# A nanobody against Methyltransferase like 23

Target, Methyltransferase like 23: MYVWPCAVVLAQYLWFHRRCLPGKAILEIGAGVSLPGIVAAKCGAEVILSDSSELPHCLEICRKSCQMNDLPQVRVVGLTWGHVSQDLLALPSQDIILASDVFFEPEDFEDILTTVYFLMQKNPKAQLWSTYQVRRLTLCL

Starting nanobody, numbered sequentially: DVQLVESGGGLVQPGGSLRLSCAASESISGIDLLAWYRQGPGEQRELVAVIISGGGPLYADSVKGRFTISRDNAKNMVYLLMSNLRPEDTAVYYCNRYDSSPWGQGTQVTVSS

Predicted starting complex, target first:
């Protein structure tokens, strides 16, 4: 049984709510291909894309996706979950944090949630918009 | 205002361990973010670890896996357990609320062979 790809679902949700996005500060964590963040930026949000600083290939994919979509102003930042870095500390306050399919490995959950909580500390109205893909094993009985 | 006093520093050999303590003058249970910082010779003060009330810690890359921050709200204490210490960990260590001043006197940690 499939669940719809999390990035497409989150991107569709952003598009549906696009009238609320101009001027919003939005950070995408675990951005990968960056579809949700790119849609938000096209809708007028101030977007920062992020993925692990230890995965330079993933960060380059984010940069290429921005270039291909004519979004040279979108910042791409290395942020590793559970780590405090100068780049994390320098981030501006965020209105929305986007997290497509980042809750995959249970051992990462505390690091993800702690990082998100830290980012949300300076904006009591901050929201987390997250999608989660349910992965099933099909059993033959 | 909460005053925070650091202790537990000392001279230690590379690979050794120390536990730093931070005693608060008042209850810390209402403080969301407590942190350890350090300042090495000729360097700017840097954030080492943060602990969130009711949440997990965050660590600088240079110390993750070697240092453990913890808090004991009942005793009004914050701790930094440092293991596998290296010469580059030599610094004055400070405890504070995150992004707050003023600073205490700190506690000196010296890692030397």
């Amino acid at each position: 049984m499939y669940v719809w790809p999390c990035a497409v679902v989150l991107a569709q949700y952003l598009w549906f709510h696009r009238r609320c996005l101009p001027g919003k500060a939005i950070l995408e964590i675990g951005a990968g291909v960056s579809l949700p963040g790119i849609v938000a930026a096209k809708c007028g949000a101030e977007v920062i894309l992020s993925d692990s600083s230890e995965l330079p290939h993933c960060l380059e994919i984010c940069r290429k996706s921005c270039q291909m979509n004519d979004l040279p102003q979108v910042r791409v930042v290395g942020l590793t979950w559970g780590h405090v870095s100068q780049d994390l500390l320098a981030l501006p306050s965020q209105d929305i944090i986007l997290a497509s399919d980042v809750f995959f490995e249970p051992e990462d959950f505390e690091d993800i949630l702690t990082t998100v909580y830290f980012l949300m500390q300076k904006n009591p109205k901050a929201q987390l918009w997250s999608t989660y893909q349910v992965r099933r094993l099909t059993l033959c009985l | 205002d909460v005053q925070l006093v650091e202790s537990g520093g000392g001279l230690v050999q590379p690979g050794g361990s120390l536990r730093l303590s931070c005693a608060a003058s008042e209850s810390i249970s209402g403080i969301d973010l407590l942190a350890w910082y350090r300042q090495g010779p000729g360097e700017q003060r840097e954030l080492v670890a943060v602990i969130i009330s009711g949440g997990g810690p965050l660590y600088a890359d240079s110390v993750k896996g070697r240092f453990t921050i913890s808090r004991d709200n009942a005793k009004n204490m914050v701790y930094l357990l440092m293991s596998n210490l290296r010469p580059e960990d030599t610094a004055v260590y400070y405890c504070n609320r995150y992004d707050s001043s003023p600073w205490g006197q700190g506690t000196q940690v010296t890692v030397s062979s």

All structures and binding outcomes here were predicted by computation, and none was measured.

## The CDR2 strand and CDR1

In the first step, there was reason to expect that Asp32Ser + Tyr59Leu + Asp99Trp made the nanobody bind far more weakly. Its Tyr59 had formed backbone hydrogen bonds with target Gly82 and Val84, while Asp32 and Asp99 had made little or no contact. Leucine can offer the same backbone bonds, so the contacts did not explain why the variant could not be placed reliably. The starting design remained the incumbent.

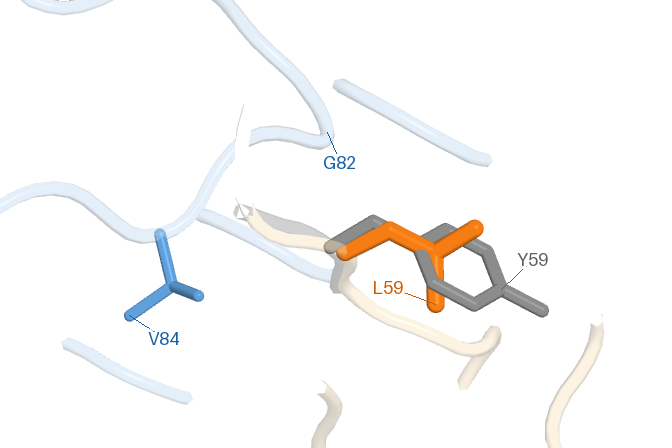
Tyr59Leu overlaid on the earlier pose, with the old side chain gray, the new one orange, and target Gly82 and Val84 blue. Dashes in these pictures mark polar contacts in a single prediction; only those that persist from model to model count as bonds in the text.

For the Asp32Ile + Ile52Tyr + Gly56Thr + Leu58Ile variant, binding was expected to be much weaker than the incumbent's. Binder Ile52 had rested against target Thr114 and Tyr117, and binder Leu58 against target Gly82, Thr114 and Phe118. A bulky ring and a shifted branch point may have spoiled that fit, though no dependable complex emerged to show it.

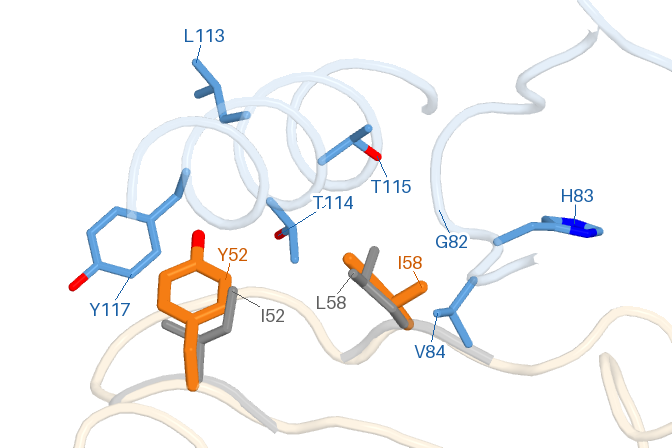
Leu58Ile + Ile52Tyr overlaid on the earlier pose, near target Gly82, Val84, Thr114 and Tyr117.

Introducing Asp32Glu + Leu33Phe + Pro57Ala greatly raised the predicted affinity, and this variant became the incumbent. Where Asp32 had only grazed the target, the longer Glu32 lay against target Tyr117 and hydrogen-bonded to it. Phe33 kept the leucine's contacts with target Phe118 and Gln121 and added Tyr117. Ala57 stayed marginal, like the proline, while neighbouring Leu58 gained contact with target Val84. Closer engagement of Tyr117 plausibly helped, but no single mutation could be credited.

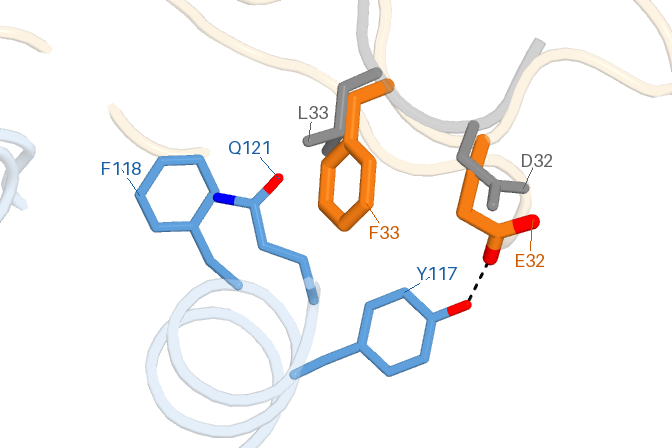
Leu33Phe + Asp32Glu beside target Tyr117, Phe118 and Gln121.

## Around target Tyr117 and Phe118

For Phe33Leu + Gly56Ser + Tyr98Ser + Ser101Ala, computed binding was far lower, with no trustworthy docking. Binder Phe33 and Tyr98 had both leaned on target Phe118, and Tyr98 also on target Leu89. Removing both rings probably left this hydrophobic patch poorly covered, since serine is too short and polar to stand in for tyrosine.

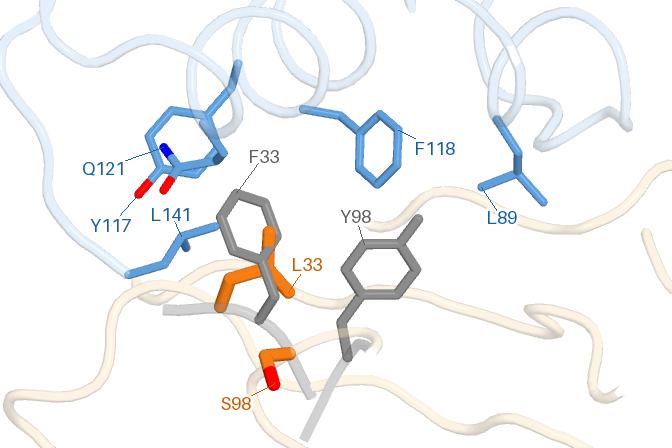
Phe33Leu + Tyr98Ser with target Leu89, Tyr117, Phe118 and Gln121.

The next step, Phe33Tyr + Ile52Val + Gly56Ser + Leu58Phe, sharply weakened the modelled affinity and left the binding geometry uncertain. Valine shortened the side chain that had met target Thr114 and Tyr117. Phenylalanine may have been too large for the place Leu58 had held between the target's Gly82–Val84 loop and its helix at Thr114, Thr115 and Phe118.

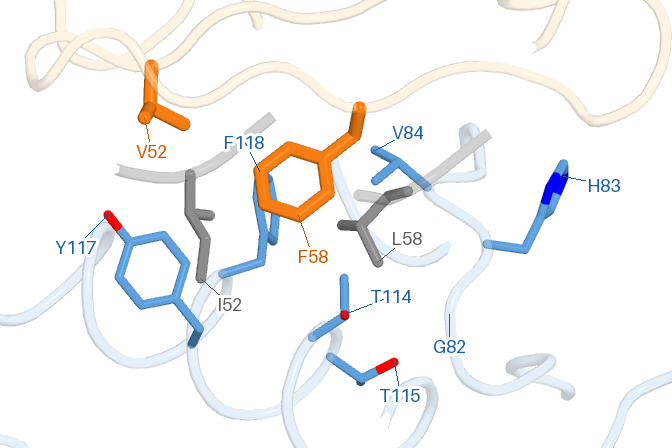
Leu58Phe + Ile52Val with target Gly82, Val84, Thr114, Tyr117 and Phe118.

Carrying Phe33Arg + Gly56Ser + Ala57Ser, the binder was predicted to attach much less firmly, and it found no convincing position. Its Gly56 and Ala57 had only brushed the target, whereas Phe33 had sat against target Tyr117, Phe118 and Gln121. A charge there may have been costly, particularly near target Lys122, although the loss of glycine could also have mattered.

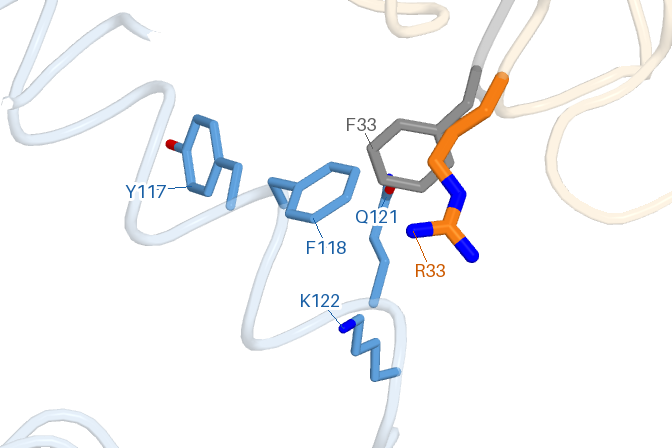
Phe33Arg near target Tyr117, Phe118, Gln121 and Lys122.

There was reason to expect that Glu32Ser + Phe33His + Gly56Asn + Asp99Thr made binding far weaker. The new contacts could not be established. Serine was probably too short to keep the hydrogen bond from binder Glu32 to target Tyr117, and histidine offered the target's aromatic surface a more polar ring than Phe33 had.

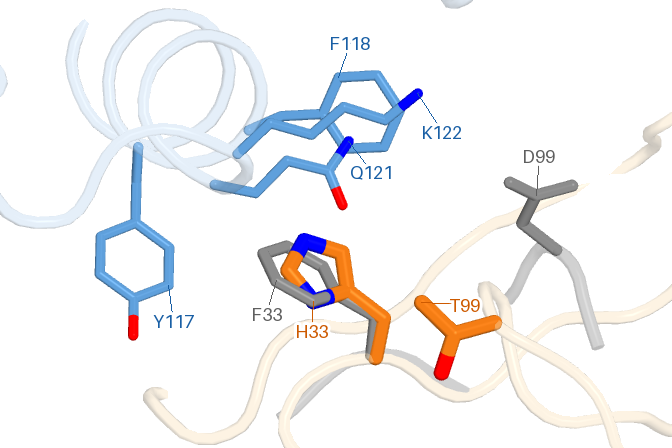
Phe33His + Asp99Thr overlaid on the earlier pose, with target Tyr117, Phe118, Gln121 and Lys122.

For Phe33Leu + Ile52Met + Leu58Phe, expected binding was much weaker than the incumbent's, and the complex was poorly defined. The starting design had docked with Leu33, which cast more suspicion on the CDR2 mutations. Both stayed hydrophobic, suggesting that shape mattered where binder Ile52 and Leu58 had met target Thr114.

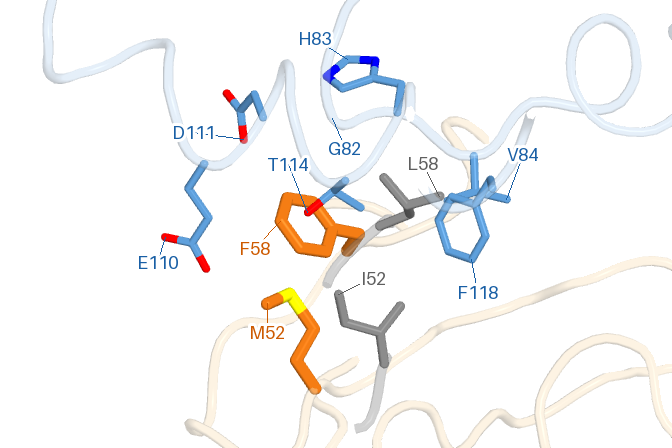
Leu58Phe + Ile52Met with target Gly82, Val84, Thr114 and Phe118.

## Between the target's loop and helix

Introducing Phe33Val + Val50Leu + Ser53Arg + Tyr59Arg raised the predicted affinity, and all were carried into a new incumbent. Val33 still met target Phe118 and Gln121 but gave up Tyr117, so a ring was not essential there. Leu50 kept the valine's contact with target Phe118, and Arg53 just reached target Tyr117, where serine had made no lasting contact.

Binder Arg59 retained the backbone pairing with target Gly82 and Val84 and added a side-chain hydrogen bond to the Gly82 backbone. That bond and the longer leucine were plausible sources of the gain, though neither was tested alone.

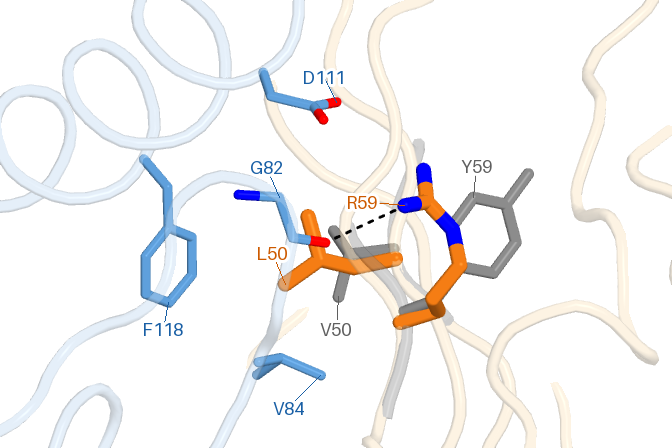
Tyr59Arg + Val50Leu with target Gly82, Val84, Asp111 and Phe118.

For Val33Ile + Leu50Phe + Leu58His + Arg59Pro, computed binding was far lower, with no credible arrangement on the target. Proline has no backbone NH, so it probably broke the pairing of binder Arg59 with the target loop. Histidine put a polar ring in Leu58's largely nonpolar seat, and the larger residues at 33 and 50 may have crowded target Phe118.

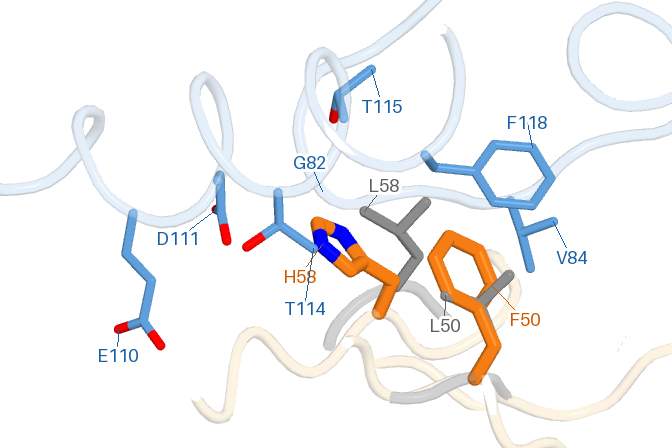
Leu58His + Leu50Phe overlaid on the earlier pose, near target Val84, Thr114, Thr115 and Phe118.

The step to Glu32Ser + Leu58Ile + Tyr98Asn greatly weakened the modelled affinity and left the docking unresolved. All three binder residues had been engaged: Glu32 with target Tyr117, Leu58 with the target's loop and helix, and Tyr98 with target Leu89 and Phe118. Shorter polar side chains and altered branching could have loosened each of these holds.

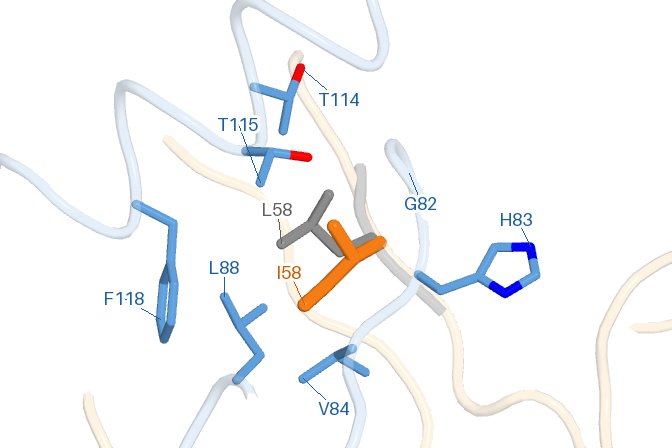
Leu58Ile overlaid on the earlier pose, among target Gly82, Val84, Thr114, Thr115 and Phe118.

Carrying Glu32Lys + Ile52Thr + Ala57Pro + Arg59Tyr, the binder was predicted to attach far less firmly and could not be positioned with confidence. Pro57 and Tyr59 had been compatible with docking at the start, so the other mutations seemed likelier causes. Unlike glutamate, a charged lysine cannot accept a hydrogen bond from target Tyr117, and threonine offered target Thr114 and Tyr117 less nonpolar surface than Ile52 had.

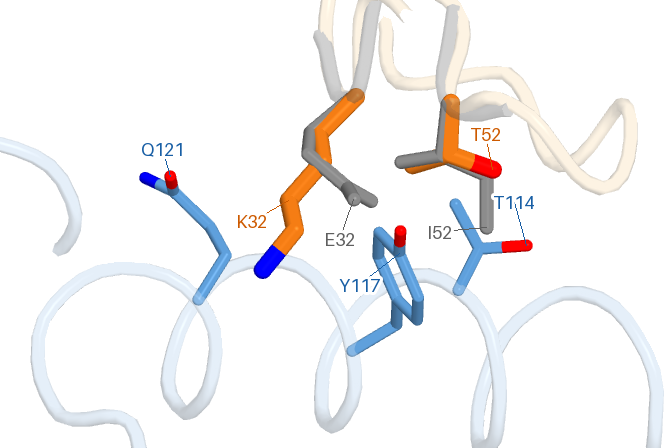
Ile52Thr + Glu32Lys overlaid on the earlier pose, with target Thr114, Tyr117 and Gln121.

## CDR3 and the target's Leu89–Phe118 patch

There was reason to expect much weaker binding from Glu32Val + Val33Arg + Ala57Tyr + Tyr98Trp, for which no reliable complex was obtained. Valine could not reproduce the glutamate's hydrogen bond to target Tyr117, and arginine again brought a charge to a position facing target Phe118. The added bulk at binder positions 57 and 98 could not be judged separately.

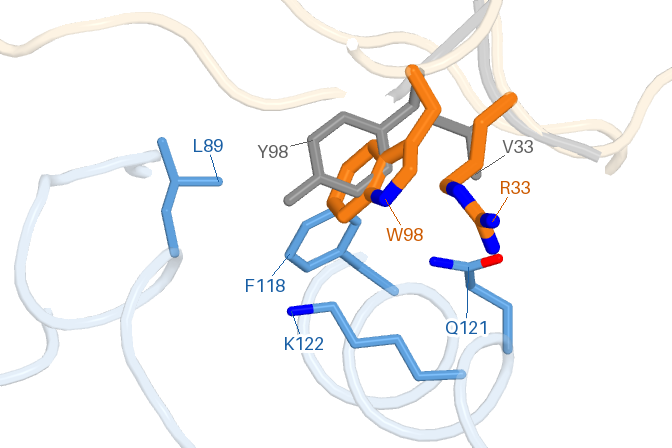
Val33Arg + Tyr98Trp overlaid on the earlier pose, with target Leu89, Phe118, Gln121 and Lys122.

For the Leu50Met + Gly56Pro + Tyr98His variant, binding was expected to be far weaker than the incumbent's, and its placement was uncertain. Binder Leu50 and Tyr98 had both pressed on target Phe118, which a flexible methionine and a smaller polar ring may have covered less well. Proline could also have distorted the CDR2 turn.

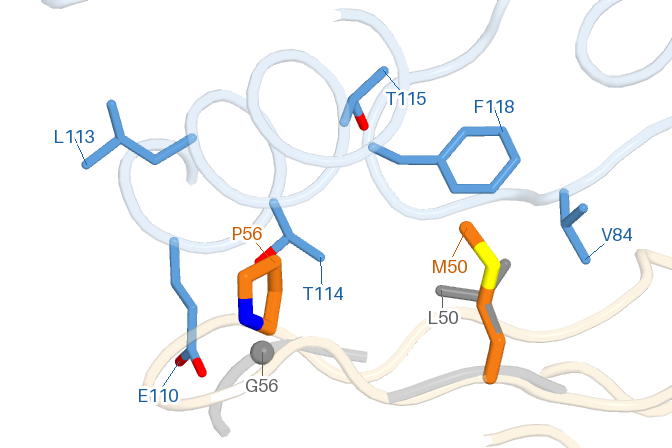
Leu50Met + Gly56Pro overlaid on the earlier pose, near target Glu110, Thr114 and Phe118.

Introducing Leu50Val + Arg53Tyr + Arg59Ser + Tyr98Trp greatly lowered the predicted affinity, although the variant still docked. Val50 met target Phe118, and Trp98 met target Leu89 and Phe118, as their predecessors had. Ser59 kept the backbone pairing but lost the extra bond to target Gly82, and Tyr53 lost the faint contact with target Tyr117. These modest differences only partly explained so large a drop.

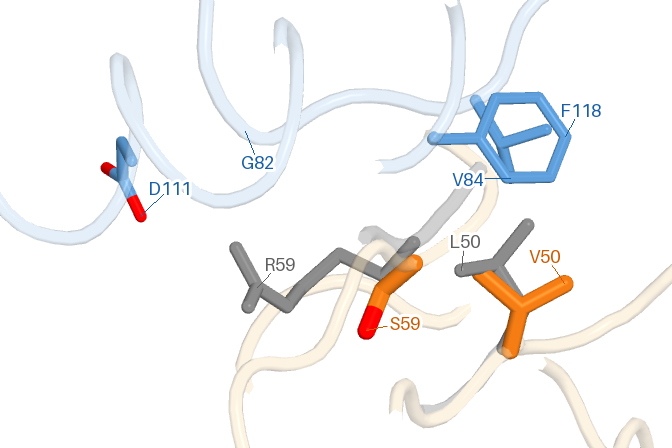
Arg59Ser + Leu50Val with target Gly82, Val84, Asp111 and Phe118.

## The whole interface

The best design carried Asp32Glu + Leu33Val + Val50Leu + Ser53Arg + Pro57Ala + Tyr59Arg. It was predicted to bind far better than the start, with moderate confidence in its interface.

Final sequence: DVQLVESGGGLVQPGGSLRLSCAASESISGIEVLAWYRQGPGEQRELVALIIRGGGALRADSVKGRFTISRDNAKNMVYLLMSNLRPEDTAVYYCNRYDSSPWGQGTQVTVSS

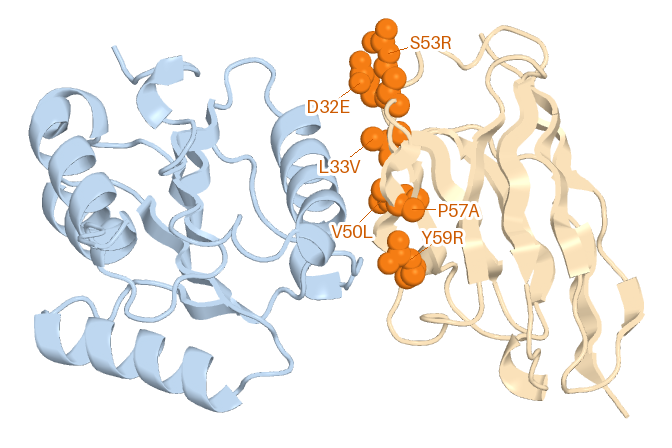
The final complex, with the target pale blue, the binder pale orange and side chains that differ from the start as orange spheres.

The predictions favored a binder that surrounded target Phe118 with nonpolar surface: valine or phenylalanine at 33, leucine at 50 and 58, and tyrosine at 98. Beside this core, they favored isoleucine at 52 against target Thr114 and Tyr117, and a glutamate at 32 long enough to hydrogen-bond to that tyrosine. The target loop was held by the binder's backbone at 59, with arginine adding a bond. In the unchanged framework, Leu47 covered target Val84 and Leu89, while Asp61 and Lys64 hydrogen-bonded to target His83.

The predictions disfavored every variant that replaced binder Ile52, Gly56, Leu58 or Tyr98, as well as those with arginine or histidine at 33 or proline at 59. Because mutations always came in groups, these preferences remained inferences from combinations.